# Antibody Fv variants against a ComEA family DNA-binding protein

The target is a ComEA family DNA-binding protein from Moraxellaceae.

Target sequence: MPAQAQVCTPTLTPEQAFLAVTNLTGTNGGSTKSSANDLANLPKVININTASEAELTQLDGIGAKKAQQIILYRQMIAPFATADDLANVKGIGKATVDKNRHRITTQ

Starting Fv, with each chain numbered sequentially: VH: QVQLVQSGAEVKKPGASVKVSCKGSGYVFIYYSIHWVRQAPGQRLEWIGEIDSYDSNTKYNQKFKGRVTLTVDISASTAYMELSSLRSEDTAVYYCARDEGGRHGIGGIWGQGTLVTVSS VL: DVVMTQSPLSLPVTPGEPASISCRSSQSLLYSDGDTYLNWYLQKPGQSPQLLIYGVSDRASGVPDRFSGSGSGTDFTLKISRVEAEDVGVYYCMQSSFTPTTFGQGTKVEIK

Backbone model:
Amino acid sequence: MPAQAQVCTPTLTPEQAFLAVTNLTGTNGGSTKSSANDLANLPKVININTASEAELTQLDGIGAKKAQQIILYRQMIAPFATADDLANVKGIGKATVDKNRHRITTQ
Amino acid sequence: QVQLVQSGAEVKKPGASVKVSCKGSGYVFIYYSIHWVRQAPGQRLEWIGEIDSYDSNTKYNQKFKGRVTLTVDISASTAYMELSSLRSEDTAVYYCARDEGGRHGIGGIWGQGTLVTVSS
Amino acid sequence: DVVMTQSPLSLPVTPGEPASISCRSSQSLLYSDGDTYLNWYLQKPGQSPQLLIYGVSDRASGVPDRFSGSGSGTDFTLKISRVEAEDVGVYYCMQSSFTPTTFGQGTKVEIK
């Protein structure tokens, strides 16, 4: 049986949902690339269920707003079961998923 | 079960206003935008506008500019469409529909429709 | 506004036969993100529209595989490989690549 659709109201209060969204903006440290610049330039596989906003913006066609929408979706609606589920996020269509598929994991 | 339930039929005179409600249930209301679409008798479907339930940002069909206002009450999981300065050509069934995001736009979740009749 | 033009506007069919509905837009529906936001709906008498196809060619959940969508740019087609009695109603194409979202005139499919 495939994963069933979520039918429950979320357990988060509006205040908790707001805090979850706003906390996304404060997670990126500035100097993560400094000592390994050649290795830091390689594409890396990004877990869309755990990645920070900064990590998510490394995906092609994903800016800050779309990254925030990804995090909002996984927190308020459901974790992503497959890369294709990313197309359920506001502003992210099938073409964007397809061009990033090789760089995405849900595990 | 995900559903949208609309307020009942309305009969109005020209020049009046009407406010139609659309209550969402079975899903996280704040995440999904709501579209409003109408259908006059024998006519095609006509998009009125869209409201983002999260930030109340709206998009309006310019045909209705100045006469339509879309709002949400997040605590009631309810969207509203108010149409003012009614005319007989505004007689139609008014639908709300959920935006499914991503690749769908207006999806498969529609309210049952609200008949608004404008007559002298 | 993007004008959506359907043909035919009336389509009498015999059960078991194929049907094809054309939808043409006044400008390309290819959006800047690489997707085309073209949907097909069926409105049965007295009912709200139901989604059949989204994104040109993807079937919505629960829609039988006798329904298929195709096309690109300005020209789109909905095909029903073998029409059944339950398929009667008015079919609409819809674009949401551009604001305002716009619908075709509808194609009334009926059993002859």

All structures here are computed models, and the binding outcomes are predictions drawn from them, not measurements.

## Serine in place of VH Val28

Serine in place of VH Val28 sends predicted binding sharply downward. The valine, in CDR-H1, rests against target Met76 and Ile77, while the serine variant has no reliable placement on the target. A small polar side chain probably covers these hydrophobic helix residues poorly. The starting Fv remains the working design.

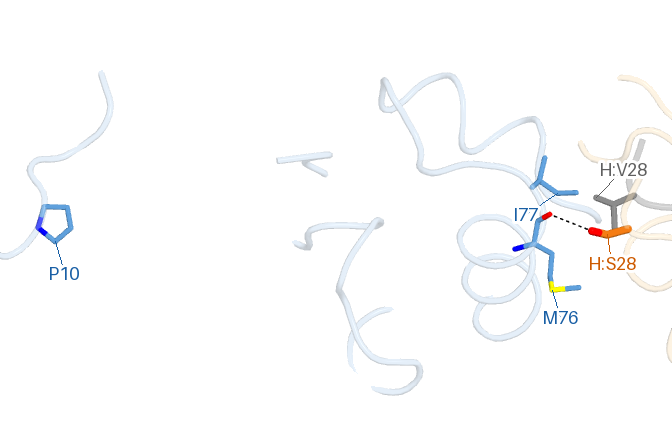
Serine (orange) in place of VH Val28 (gray), with target Pro10, Met76 and Ile77 (blue). These views use one predicted model apiece and draw its polar contacts as dashes; the discussion ignores those that don't recur across predictions.

## Threonine in place of VH Asp52

Threonine in place of VH Asp52 probably makes little difference to predicted binding. The CDR-H2 aspartate forms a salt bridge with target Lys90, whereas threonine holds no steady contact. VH Val28 also loses target Met76, but VH Asp99 gains a salt bridge to Lys90, which may compensate. The edit is not kept.

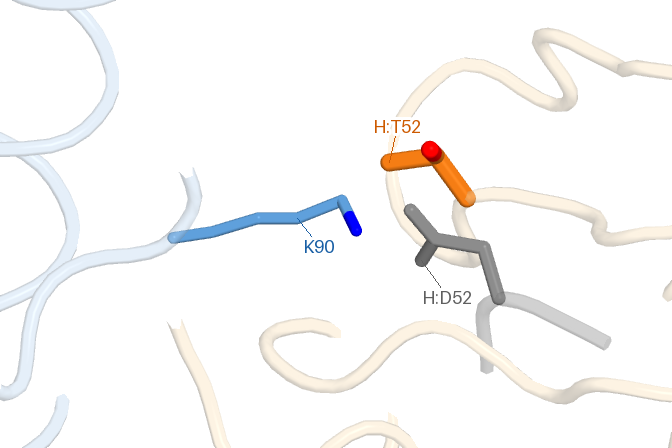
Threonine in place of VH Asp52, with target Lys90.

## Glutamine in place of VH Tyr31

The computed verdict on glutamine in place of VH Tyr31 is greatly reduced binding. This CDR-H1 tyrosine lies against target Leu72, Tyr73 and Ile77. With glutamine the complex becomes uncertain, perhaps because a flexible polar amide is a poor partner for that largely nonpolar surface. Tyr31 stays.

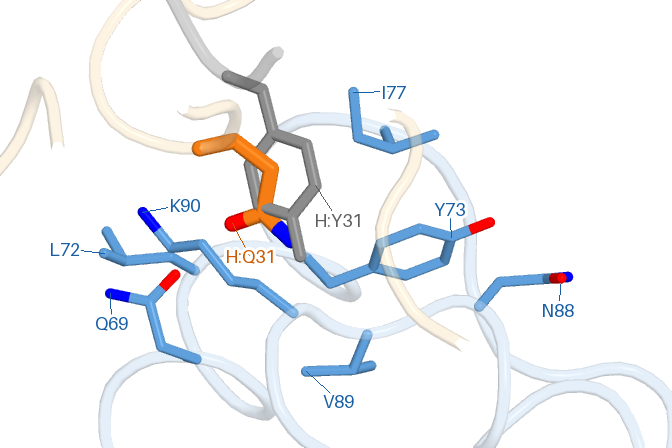
Glutamine in place of VH Tyr31, with target residues including Leu72, Tyr73 and Ile77.

## Phenylalanine in place of VH Tyr31

What phenylalanine in place of VH Tyr31 does to predicted binding is weaken it severely. The ring that meets target Leu72, Tyr73 and Ile77 is preserved and only the hydroxyl goes, yet no dependable binding mode emerges. The tyrosine's contacts do not explain so large a loss. The edit is dropped.

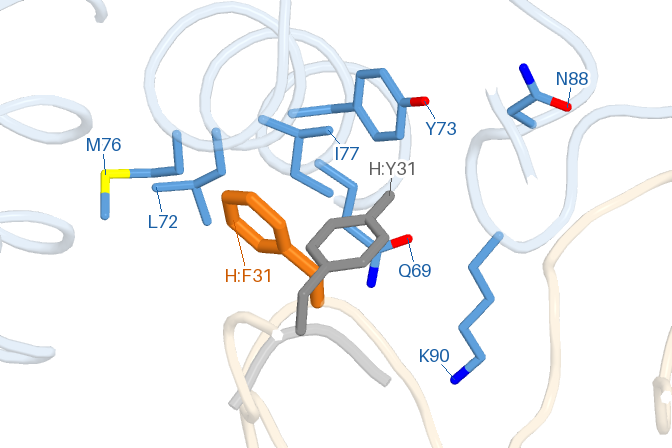
Phenylalanine in place of VH Tyr31, with target residues including Leu72, Tyr73, Met76 and Ile77.

## Glutamate in place of VH Ser33

Given glutamate in place of VH Ser33, the binder is expected to bind far worse. The CDR-H1 serine only grazes target Lys90. An acid could in principle pair with that lysine, but the variant cannot be placed with confidence, so there may be too little room for a longer side chain. Ser33 stays.

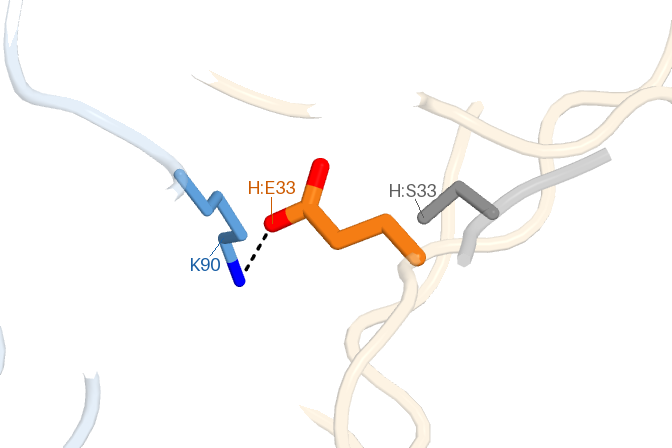
Glutamate in place of VH Ser33, with target Lys90.

## Tryptophan in place of VH Tyr31

With tryptophan in place of VH Tyr31, the direction of modelled binding is steeply downward. The tyrosine's packing against target Leu72, Tyr73 and Ile77 gives way to an unresolved interface. The larger indole may not fit against this helix. The working design is unchanged.

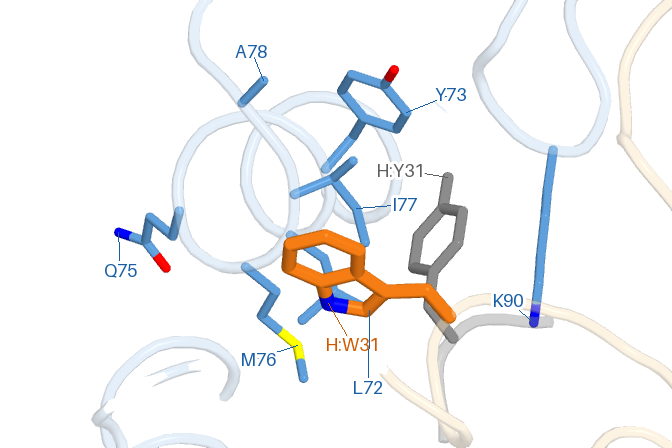
Tryptophan in place of VH Tyr31, laid onto the earlier design's pose, with target residues including Leu72, Tyr73 and Ile77.

## Tyrosine in place of VH Ile30

Tyrosine in place of VH Ile30 is predicted to impair binding badly. The CDR-H1 isoleucine makes only glancing contact with target Met76, and the variant has no well-defined position on the target. So light a contact hardly explains the loss, though a bulky ring might disturb the loop. Ile30 is retained.

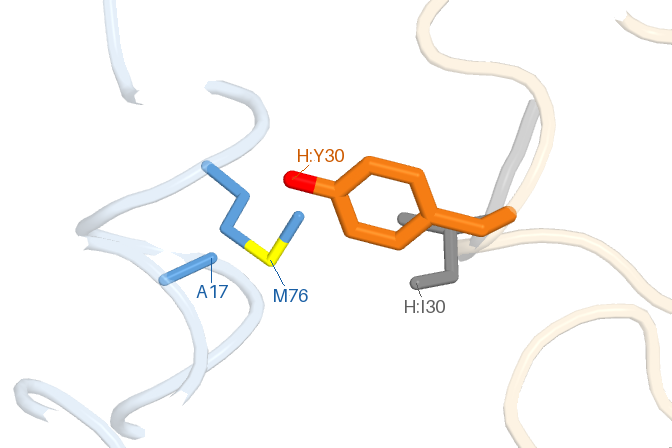
Tyrosine in place of VH Ile30, overlaid on the earlier design's pose, with target Ala17 and Met76.

## Phenylalanine in place of VH Ser33

The verdict on phenylalanine in place of VH Ser33 is reduced predicted binding. Serine sits just within reach of target Lys90, while the geometry with phenylalanine is too uncertain to read. The penalty is milder than with glutamate, but both results suggest a position suited to a small residue. The edit is set aside.

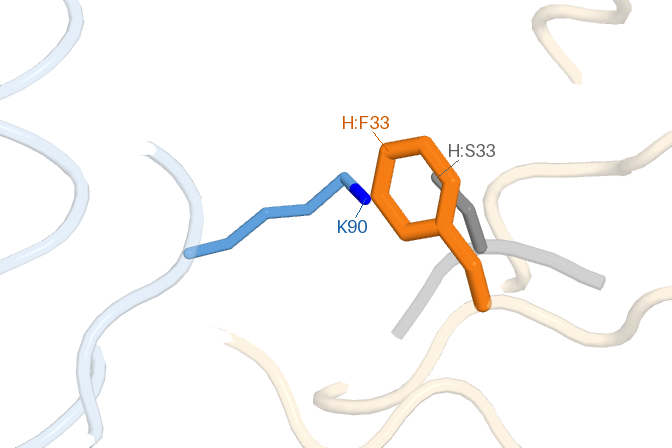
Phenylalanine in place of VH Ser33, with target Lys90.

## Lysine in place of VL Asp35

Lysine in place of VL Asp35 greatly weakens computed binding. The CDR-L1 aspartate lies against target Gly93, Lys94 and Ala95 and hydrogen bonds to the backbone of the last two. These two begin a helix, where exposed amide groups generally welcome a carboxylate. Lysine cannot accept such bonds and reverses the charge, which may be why no convincing complex forms. Asp35 stays.

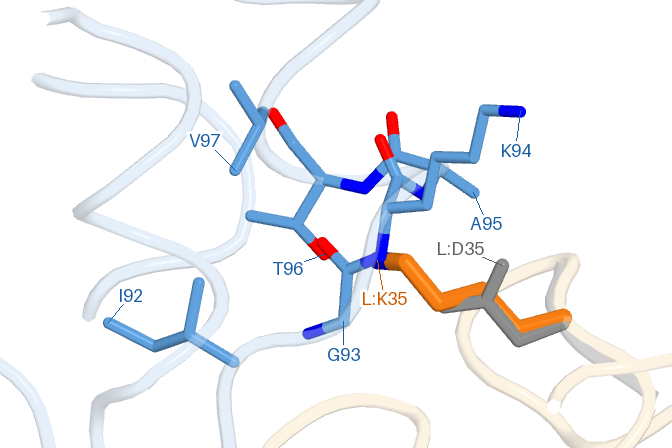
Lysine in place of VL Asp35, laid onto the earlier design's pose, with target Ile92 through Val97.

## Glutamate in place of VH Asn57

If the binder is given glutamate in place of VH Asn57, it is predicted to bind better. The CDR-H2 asparagine has no consistent partner on the target, whereas glutamate forms a salt bridge with target Lys65. Its extra length and negative charge probably bring this helix lysine within reach. The edit enters the working design.

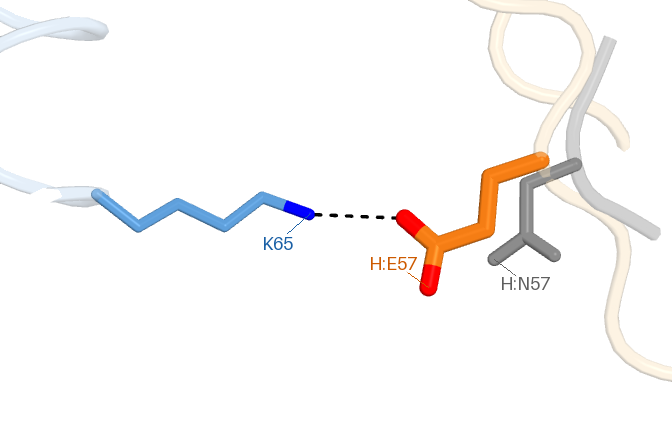
Glutamate in place of VH Asn57, with target Lys65.

## Glutamate in place of VH Gly102

Glutamate in place of VH Gly102 moves predicted binding a long way downward. The CDR-H3 glycine shares a main-chain hydrogen bond with Val89 in a target loop, and the variant finds no settled orientation. Glycine permits close approach and unusual backbone angles, either of which a side chain could spoil. Gly102 is retained.

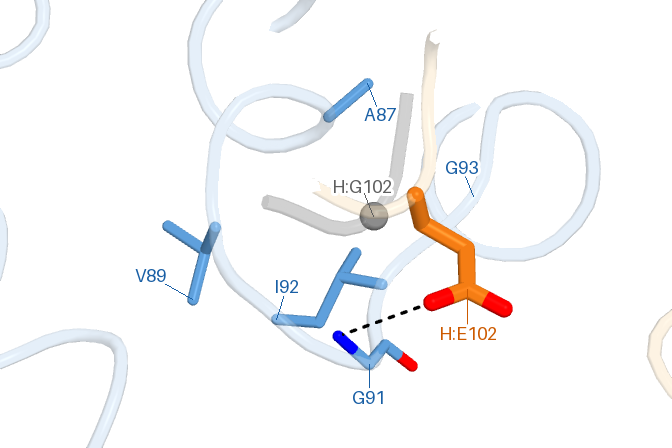
Glutamate in place of VH Gly102, with target residues including Ala87, Val89 and Gly91.

## Valine in place of VH Tyr31

Valine in place of VH Tyr31 is predicted to improve binding greatly. In the working design, the tyrosine touches target Leu72, Tyr73, Ile77 and Lys90, and its backbone hydrogen bonds to Lys90. Valine sits against target Met76 and Ile77, while VH Ser33 and Asp99 gain contact with Lys90.

A compact hydrophobic residue may seat the loop better than either a ring or polar glutamine, although that leaves tyrosine's advantage over phenylalanine unexplained. Val31 joins Glu57 in the working design.

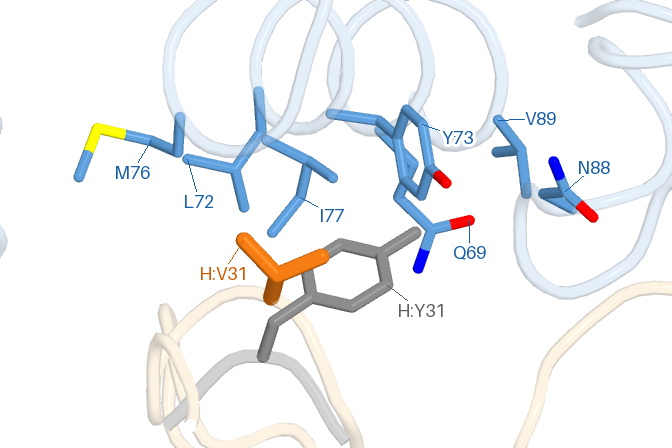
Valine in place of VH Tyr31, with target residues including Leu72, Tyr73, Met76 and Ile77.

## Phenylalanine in place of VH Val31

The modelled verdict on phenylalanine in place of VH Val31 is much reduced binding. Valine's fit against target Met76 and Ile77 is exchanged for an ill-defined complex. Together with the earlier phenylalanine step, this suggests that shape matters here as well as hydrophobicity. Val31 stays.

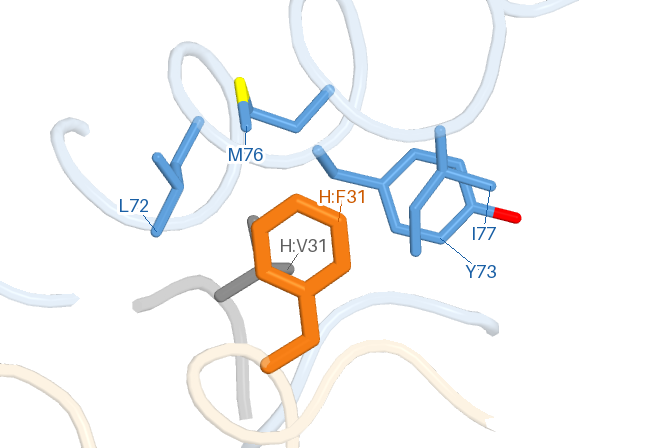
Phenylalanine in place of VH Val31, with target Leu72, Tyr73, Met76 and Ile77.

## Proline in place of VH Gly101

What proline in place of VH Gly101 does to predicted binding is strengthen it. The CDR-H3 glycine only skims target Ala87 through Lys90, while proline settles against Asn88. Neighbouring VH Gly102 gains main-chain hydrogen bonds with target Asn88 and Gly91, and VH Asp52 picks up the salt bridge to Lys90 also seen in the starting Fv.

In exchange, VH Ile30 and Val31 lose their packing against target Met76, as does VH Ser33 against Lys90. Proline plausibly stiffens CDR-H3 in a shape that pairs well with the target backbone. The edit is carried forward.

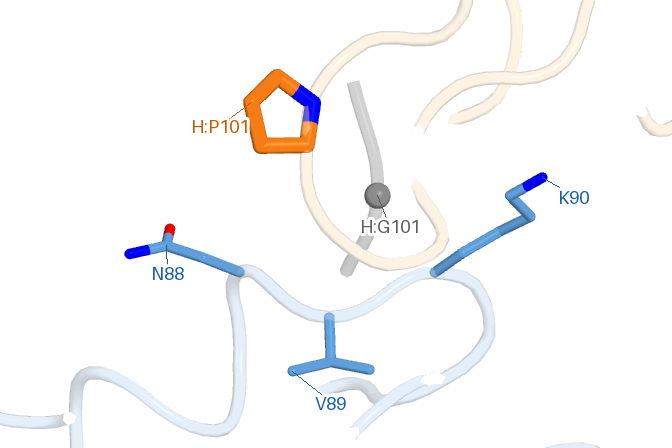
Proline in place of VH Gly101, with target Asn88, Val89 and Lys90.

## Phenylalanine in place of VH Tyr54

Given phenylalanine in place of VH Tyr54, the binder is expected to bind about as well as before. The CDR-H2 tyrosine contacts target Phe18, Leu19 and Leu72, and phenylalanine keeps only Leu72. The hydroxyl and the wider contact appear to add little. The working design keeps Tyr54.

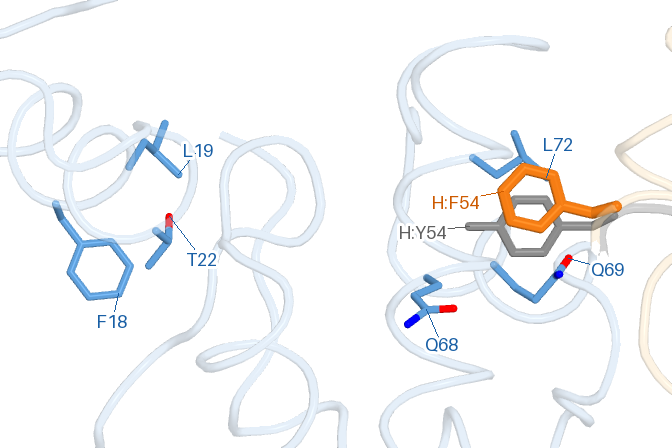
Phenylalanine in place of VH Tyr54, with target residues including Phe18, Leu19 and Leu72.

## Leucine in place of VL Asp35

For leucine in place of VL Asp35, the direction of predicted binding is strongly downward. Leucine still touches target Ala95 but loses the hydrogen bonds to the backbone of Lys94 and Ala95. The salt bridge from VL Asp58 to target Lys94 also goes, as does the contact of VH Arg103 with target Gly91. VH Gly102 shifts a main-chain bond from target Asn88 to Ala87, and VL Asp33 gains contact with Ala95.

As in the lysine step, the likely cause is the missing hydrogen-bond acceptor at the start of the helix. The edit is dropped.

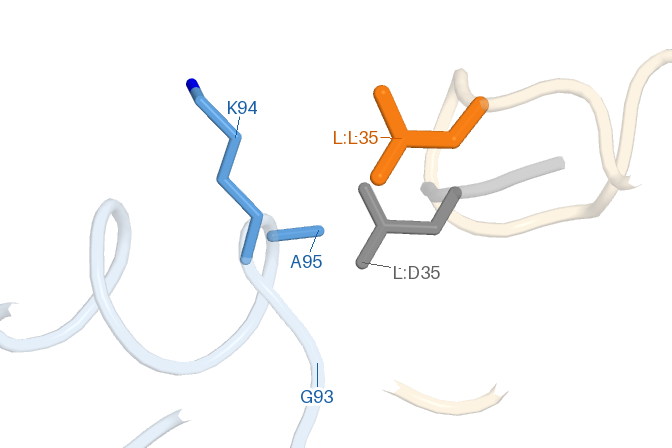
Leucine in place of VL Asp35, with target Gly93, Lys94 and Ala95.

## Isoleucine in place of VH Val28

Isoleucine in place of VH Val28 probably leaves modelled binding much as it is. Both residues lie against target Glu15, Met76 and Ile77. Unlike serine, isoleucine preserves a branched nonpolar surface, but its extra carbon reaches no new partner. Val28 stays.

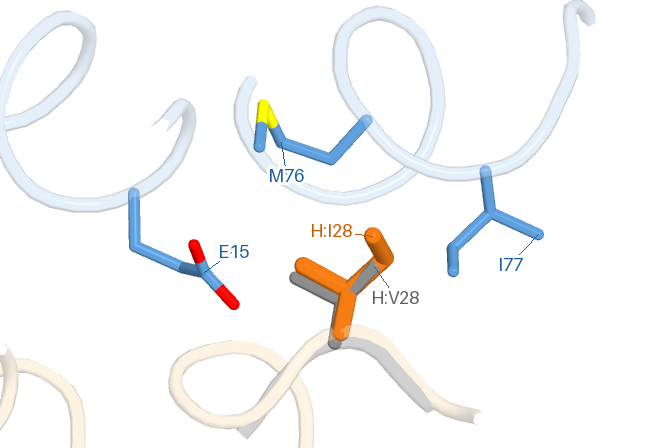
Isoleucine in place of VH Val28, with target Glu15, Met76 and Ile77.

## VH Val31, Glu57 and Pro101 together

The best design in the series has valine in place of Tyr31, glutamate in place of Asn57 and proline in place of Gly101, all in VH. It is predicted to bind far better than the starting Fv, and its interface is modelled with confidence.

Final sequence: VH: QVQLVQSGAEVKKPGASVKVSCKGSGYVFIVYSIHWVRQAPGQRLEWIGEIDSYDSETKYNQKFKGRVTLTVDISASTAYMELSSLRSEDTAVYYCARDEPGRHGIGGIWGQGTLVTVSS VL: DVVMTQSPLSLPVTPGEPASISCRSSQSLLYSDGDTYLNWYLQKPGQSPQLLIYGVSDRASGVPDRFSGSGSGTDFTLKISRVEAEDVGVYYCMQSSFTPTTFGQGTKVEIK

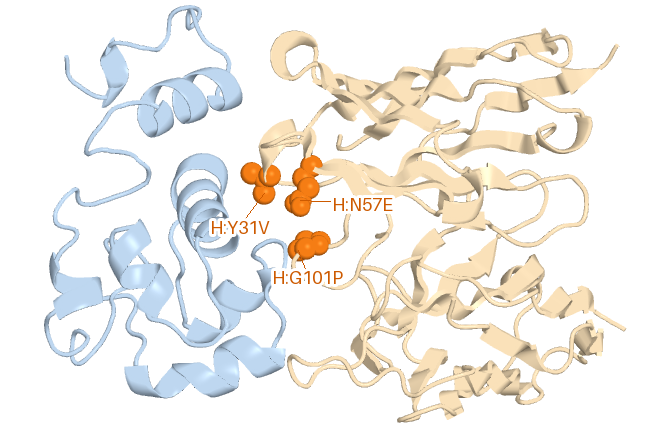
The whole final complex, with the target pale blue, the binder pale orange and the side chains that differ from the start as orange spheres.

## What this target wants from a binder

Against the target helix bearing Leu72, Met76 and Ile77, the predictions favor branched aliphatic side chains in CDR-H1: valine or isoleucine at VH 28, isoleucine at VH 30 and especially valine at VH 31. Nearby, VH 54 accepts either tyrosine or phenylalanine against target Leu72.

Around the target's lysines they favor well-placed acids. In the final model, VH Asp52, Asp55 and Glu57 pair with target Lys65, VH Asp52 also reaches Lys90, and VL Asp58 pairs with Lys94. The acids are not equally important. VH Asp52 can give way to threonine in the starting Fv, whereas VL Asp35, which bonds to the backbone of target Lys94 and Ala95, tolerates neither replacement tried.

Along target Asn88 to Gly91, they favor backbone pairing with CDR-H3, with proline at VH 101 and glycine at VH 102.

The predictions argue against serine at VH 28, tyrosine at VH 30, aromatic rings or glutamine at VH 31, glutamate or phenylalanine at VH 33, glutamate at VH 102, and lysine or leucine at VL 35.